The surface this antibody covers is a stretch of beta strands, together with the loops and helical segments around them. It mixes acidic and basic side chains with two tryptophans, and it belongs to a histidine kinase/HSP90-like ATPase domain-containing protein from Micromonosporaceae.

Target sequence: MGPGYGVGERTATVALPTGPAAPGAARAEVSRLLITWGLTDPDWLGQVSVVVSELISNCVRHGGGCRGLTVEARGGDVTLTASDGSATLPRQRPHGGPDGGRGLWIIDEFADAWGARPTPGGKQVWVRLRAHPDQL

Starting antibody Fv: VH: QVQLQQSAAELARPGASVKMSCKASGYTFTSYDMHWVKQRPGQGLEWIGYIRPYNGNTEYNQNFKDKTTLTADKSSSTAYMQLNSLTSEDSAVYYCARLDKPNGLDYWGQGTLVTVSA VL: DIVLTQSPASLAVSLGQRATISCRASESEREYVAIRLNWFQQTPGQPPKLLIYGTSKLQSGVPARFSGSGSGTDFSLNIHPMEEDDTAMYFCQQSSKRPWTFGGGTKLEIK

Predicted structure:
């Protein structure tokens, strides 16, 4: 069994600062976690960083702040889940505004799938990333 | 040229098991997930699950979790599906299909017909 | 599970005219999923063939007379101009939420 394969599930919750420092902190911590888990491809990590930035920025701008970020991995399959305090579910629109719709289109471009669900006191936005490329 | 060659039709009795194969050629077998799909005559398509040949990881539609076992043999570039405890509800054509993200299920095998009869 | 409802179940179109097949995804007040829809063609005795992926992207080797569109929960496949070889079953499929699901199919024929 090769590195990172058949290792089972891994999960971590990332603590984030409030406000505009959150996206940068999230990128650093998620990248470090994924590298620790053996997911080290630089182009893939770059794509993850873009998704993390947009996901957390959406929480800050539109969700009243980010309450948590969970990273789950099963081999090379990684899912990010951001929690915030807004129960308003996102909608992907044909013509999103410069600030509100652009982040969701970027997430859609780099993610394998994404969605959102309400939670007590807010919502979760989840993103399933493209599989890590070491099988490529 | 990508090709998925499936094993021959199966005739089986209720309660038996069958194991069918899907041999891949024309591409790197371990680079693409292999999905399996059921089609009963005159009916739609039902997703069974997939295997990732690179590491053997699988995911199943819950409806098939106790019915099916997916395996892969990297050395022969062959994916396998075993159906257990056959009933008449299992009579169908079963397809293997390669996933090429983001392009979807781009190449399909010709299908294996399973007929379950007393 | 995301249920895909295709309409119509059967459609007859004259050669050279436009065929439009609709696919509607079920919606939940409890969860939003960004739907990515694929379209397949299946002729009798053949496996499904991928036509459209990612809602609107044309698969390699598929004629440009096929096109897909839609967003949210409402999607369509268009074939224009209709040709004799297009007589087949057509299925939509979503690959956004597990389990993956297919529409019930639309039978397309030459009128």

Binder residues carry the label VH or VL, and all others belong to the target. Numbering runs sequentially along each chain rather than following an antibody scheme. Every structure and outcome here comes from computation, with nothing measured at the bench.

## Round 1: VH K101Y

VH K101, in CDR-H3, forms a salt bridge with target D112. With tyrosine in its place, predicted affinity decreases sharply, and the variant has no reliable modelled pose. A rigid, neutral ring may be a poor substitute for a flexible, positive side chain beside this acidic residue.

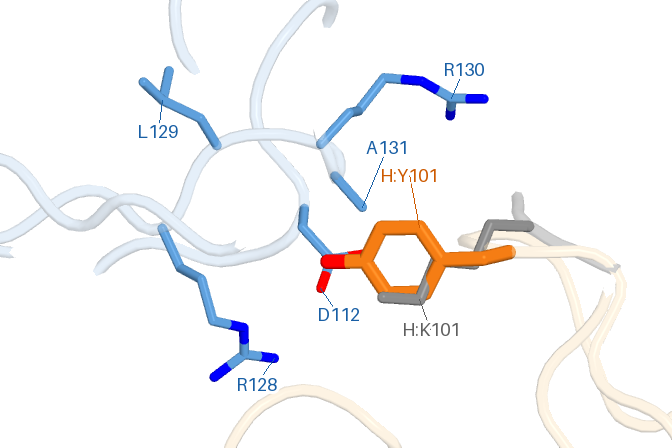
VH K101Y laid onto the earlier design's pose near target D112, R128 and R130, with the old side chain gray, the new one orange and target residues blue. These views use one predicted model apiece and draw its polar contacts as dashes; the text follows the consensus of the predictions, so the two can differ.

## Round 2: VL E31W

In CDR-L1, VL E31 rests against target R117, forms a salt bridge with it and hydrogen-bonds to W126. Substituting tryptophan is predicted to be severely damaging. The antibody can no longer be placed with confidence, plausibly because a bulky indole cannot reproduce the carboxylate's pairing with arginine.

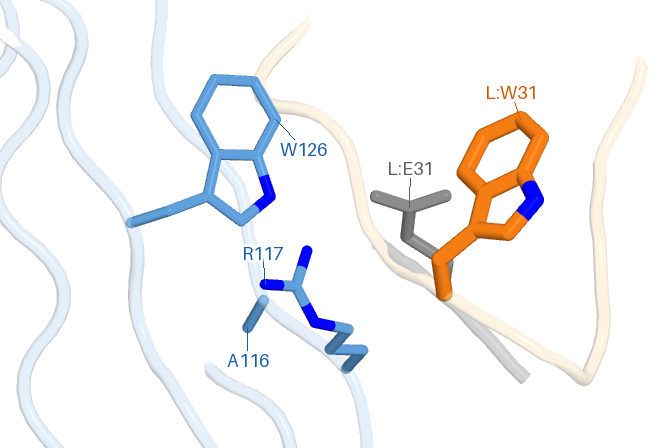
VL E31W with target A116, R117 and W126.

## Round 3: VL S96G

VL S96 in CDR-L3 grazes target A113, W126 and R128. Trimming it to glycine leaves predicted affinity about the same, so serine stays. Glycine still brushes A113 and W126, suggesting that the hydroxyl contributes little.

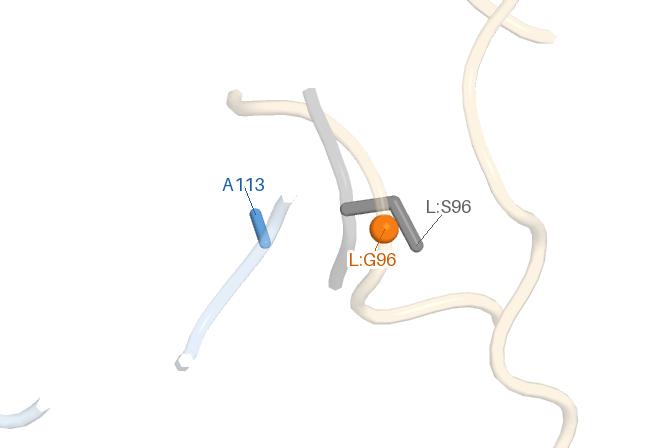
VL S96G beside target A113.

## Round 4: VL S95W

Next door, VL S95 makes only glancing contact with target R128. When it becomes tryptophan, the modelled interface deteriorates badly, and no trustworthy pose emerges. So faint a contact hardly explains the loss; the large ring may instead disturb CDR-L3 or its packing within the antibody.

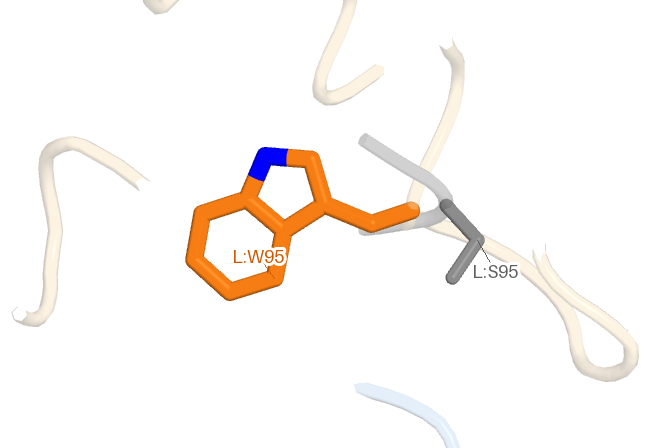
VL S95W, with no target residue close enough to be drawn.

## Round 5: VH N55D

VH N55, in CDR-H2, has no consistent target partner in the starting design. Aspartate is predicted to be tolerated, with no real gain, and is not kept. It settles against target V7, a hydrocarbon side chain that presumably offers the new charge little.

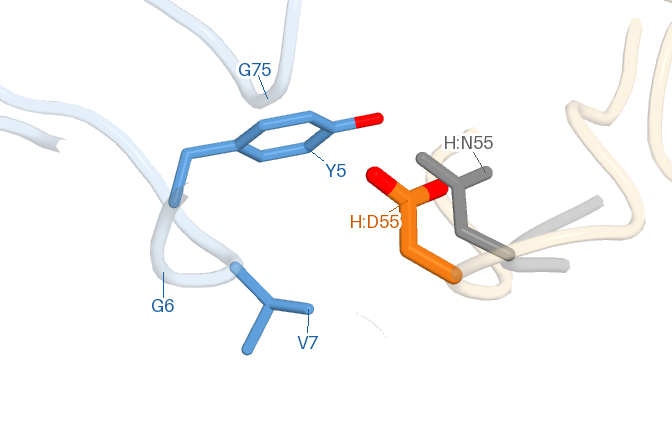
VH N55D among target Y5, G6, V7 and G75.

## Round 6: VL S96E

VL S96, with its light touch on target A113, W126 and R128, now becomes glutamate. The variant underperforms the starting design in silico. It does pack against A113 and make a backbone hydrogen bond to R128, but it forms no salt bridge. Since glycine is tolerated, the likely trouble is added bulk or a negative charge near target D112.

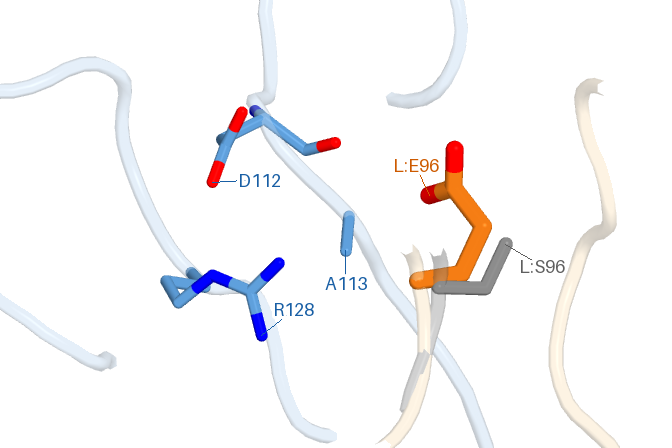
VL S96E with target D112, A113 and R128.

## Round 7: VL Y32W

VL Y32 in CDR-L1 lies against target R91 and W114, while its backbone hydrogen-bonds to that of A116. With tryptophan here, predicted affinity increases, making this the best design so far.

The backbone bond survives, and the ring now covers P90, W114 and G115. Proline, tryptophan and glycine can present a fairly flat, nonpolar surface, which probably suits the broader indole.

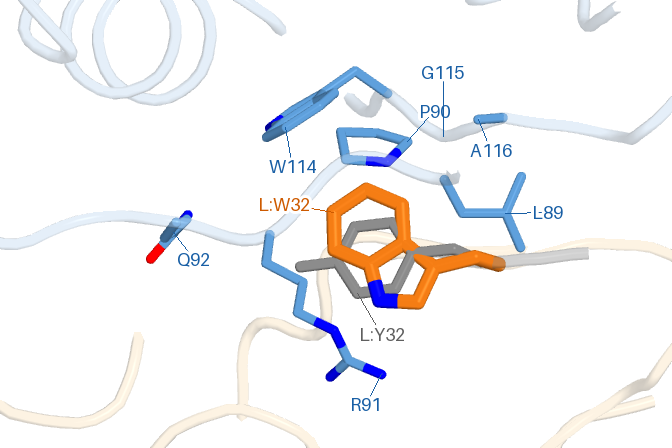
VL Y32W with target P90, R91, W114, G115 and A116.

## Round 8: VH S31T

With VL Y32W carried forward, threonine replaces VH S31, a CDR-H1 residue lacking any stable target contact. The modelled interaction holds level, and serine remains. Threonine reaches L136, but a small contact at the very end of the target chain may be worth little.

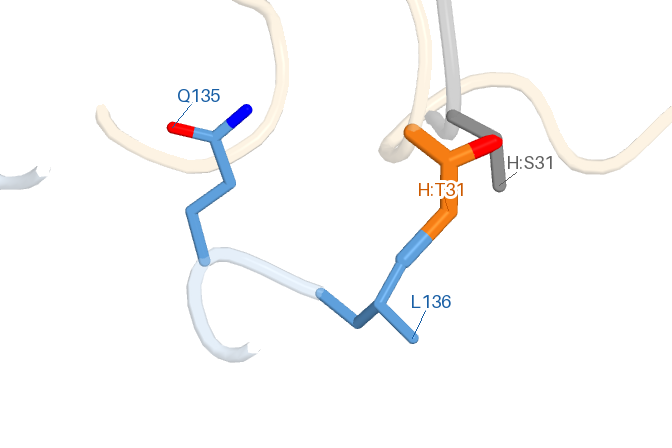
VH S31T near target Q135 and L136.

## Round 9: VH T58W

In the best design so far, VH T58 of CDR-H2 only skims target R74. A tryptophan substitution performs about equally in silico and is not adopted. The pose shifts, and the ring lies against P3, G4 and Y5. The new packing may simply offset whatever the rearrangement costs.

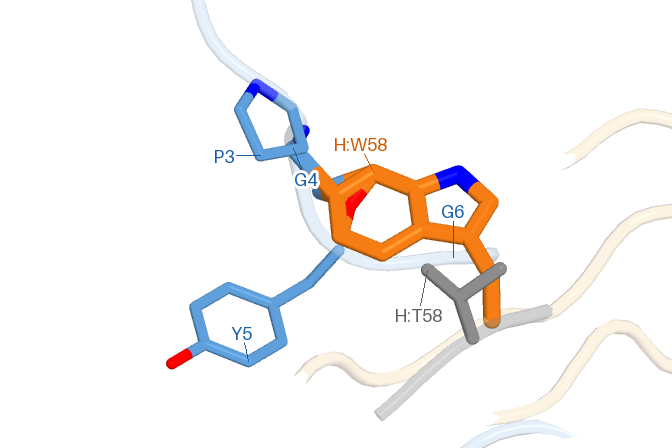
VH T58W with target P3, G4, Y5 and G6.

## Round 10: VH N57F

The adjacent VH N57, also in marginal contact with target R74, becomes phenylalanine. The modelled interface improves, and this substitution joins VL Y32W in the best design so far.

The ring packs against R74 and G75. Elsewhere, VH R52 gains a hydrogen bond to the G75 backbone, and VH E59 gains a salt bridge with R74. An aromatic face can lie well along an arginine, and here it may also steady the neighbouring polar contacts.

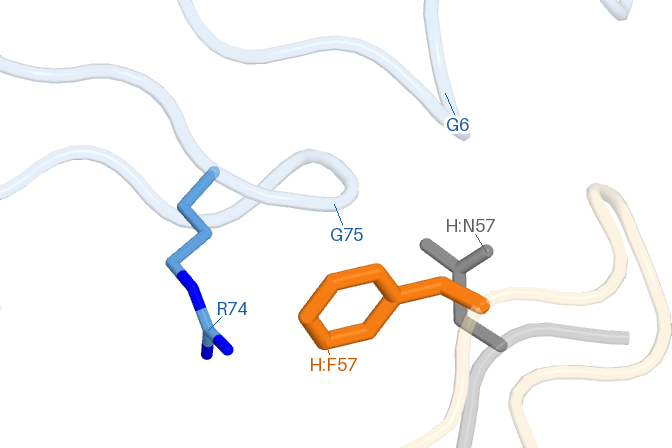
VH N57F beside target G6, R74 and G75.

## Round 11: VH F57Y

Tyrosine adds a hydroxyl to VH F57, the ring now resting on target R74 and G75. Predicted affinity is essentially unchanged, so phenylalanine stays. Tyrosine preserves the packing and adds a hydrogen bond to R74, which suggests that the shared ring does the useful work.

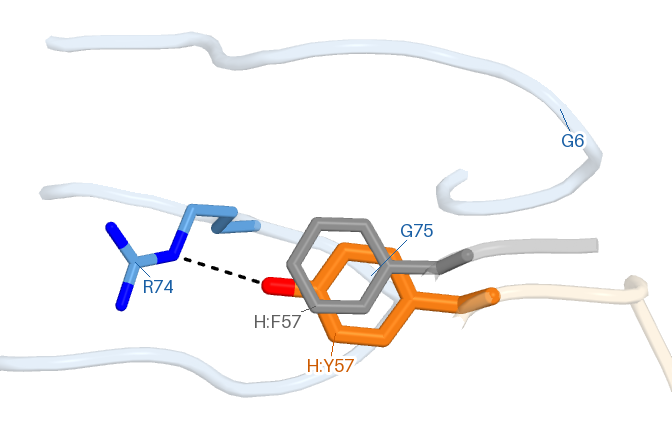
VH F57Y beside target G6, R74 and G75.

## Round 12: VL R30E

VL R30 in CDR-L1 sits at the fringe of target R117 and P118. Reversing its charge with glutamate is predicted to be tolerated, without earning a place in the design. The contacts remain faint, although VL W32 picks up packing against Q92. The position is probably too peripheral for charge to matter much.

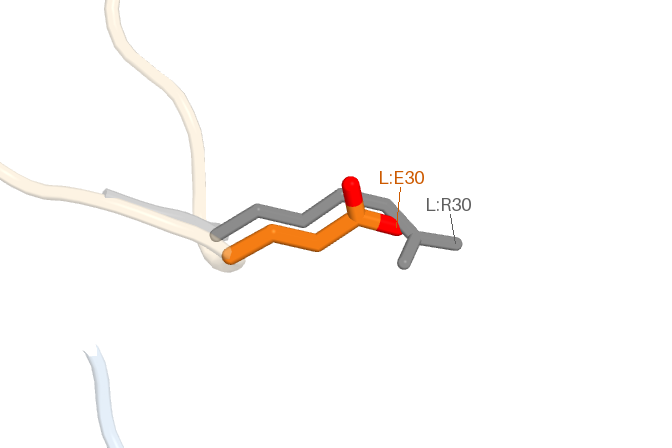
VL R30E, with no target residue near enough to appear.

## Round 13: VH K101R

VH K101 has no persistent target contact in the best design so far. Changing it to arginine makes the modelled interaction neither stronger nor weaker, and lysine is retained.

Arginine forms salt bridges with target D77 and D112, but the cost of shedding water may cancel their benefit. Taken with the tyrosine result, this suggests that a flexible, positive side chain matters more than any particular bridge.

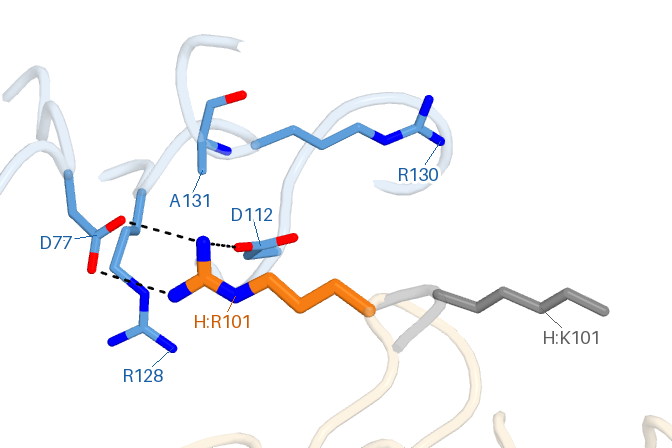
VH K101R with target D77, D112, R128 and R130.

## Round 14: VL A34N

VL A34 in CDR-L1 packs against target W114, and their backbones share a hydrogen bond. Asparagine roughly matches alanine in silico and is not carried forward. Both contacts persist, a hydrogen bond to D108 appears, and VH R52 gains packing against Q135. The new bond may merely replace one with water.

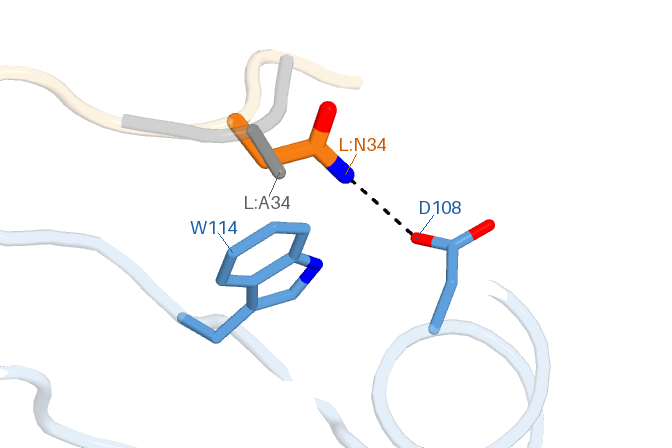
VL A34N with target D108 and W114.

## Round 15: VL E31D

Aspartate shortens VL E31, which currently packs against target R117 and W126, with a salt bridge to the first and a hydrogen bond to the second. The modelled interaction gets weaker, so glutamate stays. Only the salt bridge survives. Charge alone appears insufficient, and glutamate's extra methylene probably lets it reach both partners.

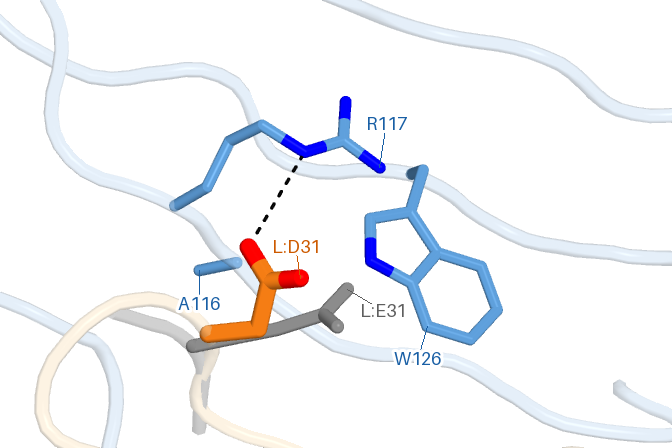
VL E31D with target A116, R117 and W126.

## What this target wants

The best design overall is VL Y32W + VH N57F. It far outperforms the starting antibody in silico, although confidence in its modelled interface is moderate.

Final sequence: VH: QVQLQQSAAELARPGASVKMSCKASGYTFTSYDMHWVKQRPGQGLEWIGYIRPYNGFTEYNQNFKDKTTLTADKSSSTAYMQLNSLTSEDSAVYYCARLDKPNGLDYWGQGTLVTVSA VL: DIVLTQSPASLAVSLGQRATISCRASESEREWVAIRLNWFQQTPGQPPKLLIYGTSKLQSGVPARFSGSGSGTDFSLNIHPMEEDDTAMYFCQQSSKRPWTFGGGTKLEIK

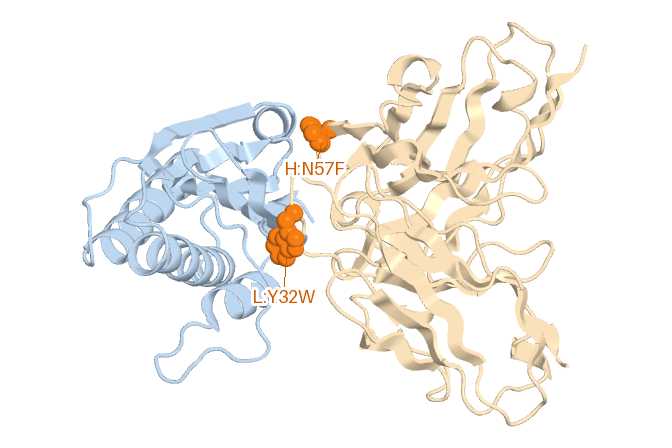
The whole final complex, with the target pale blue, the binder pale orange and the side chains of VL Y32W + VH N57F as orange spheres.

The predictions favor aromatic packing at two sites: tryptophan at VL 32 over target P90, W114 and G115, and phenylalanine or tyrosine at VH 57 against R74 and G75. They also favor glutamate at VL 31, long enough to engage both R117 and W126.

Polar contacts surround these positions. The backbones of VL W32 and VL A34 pair with the target strand at A116 and W114. VL R36, VH R52 and VH E59 form salt bridges with D108, D77 and R74, respectively, though no substitution tests their importance.

The predictions argue against bulky rings at VL 31, VL 95 and VH 101, a shorter acid at VL 31, and glutamate at VL 96. They favor keeping VL 95 and VL 96 small and VH 101 flexible and positive. An extra hydrogen bond, salt bridge or peripheral contact is often tolerated on this surface, but does not by itself increase predicted affinity.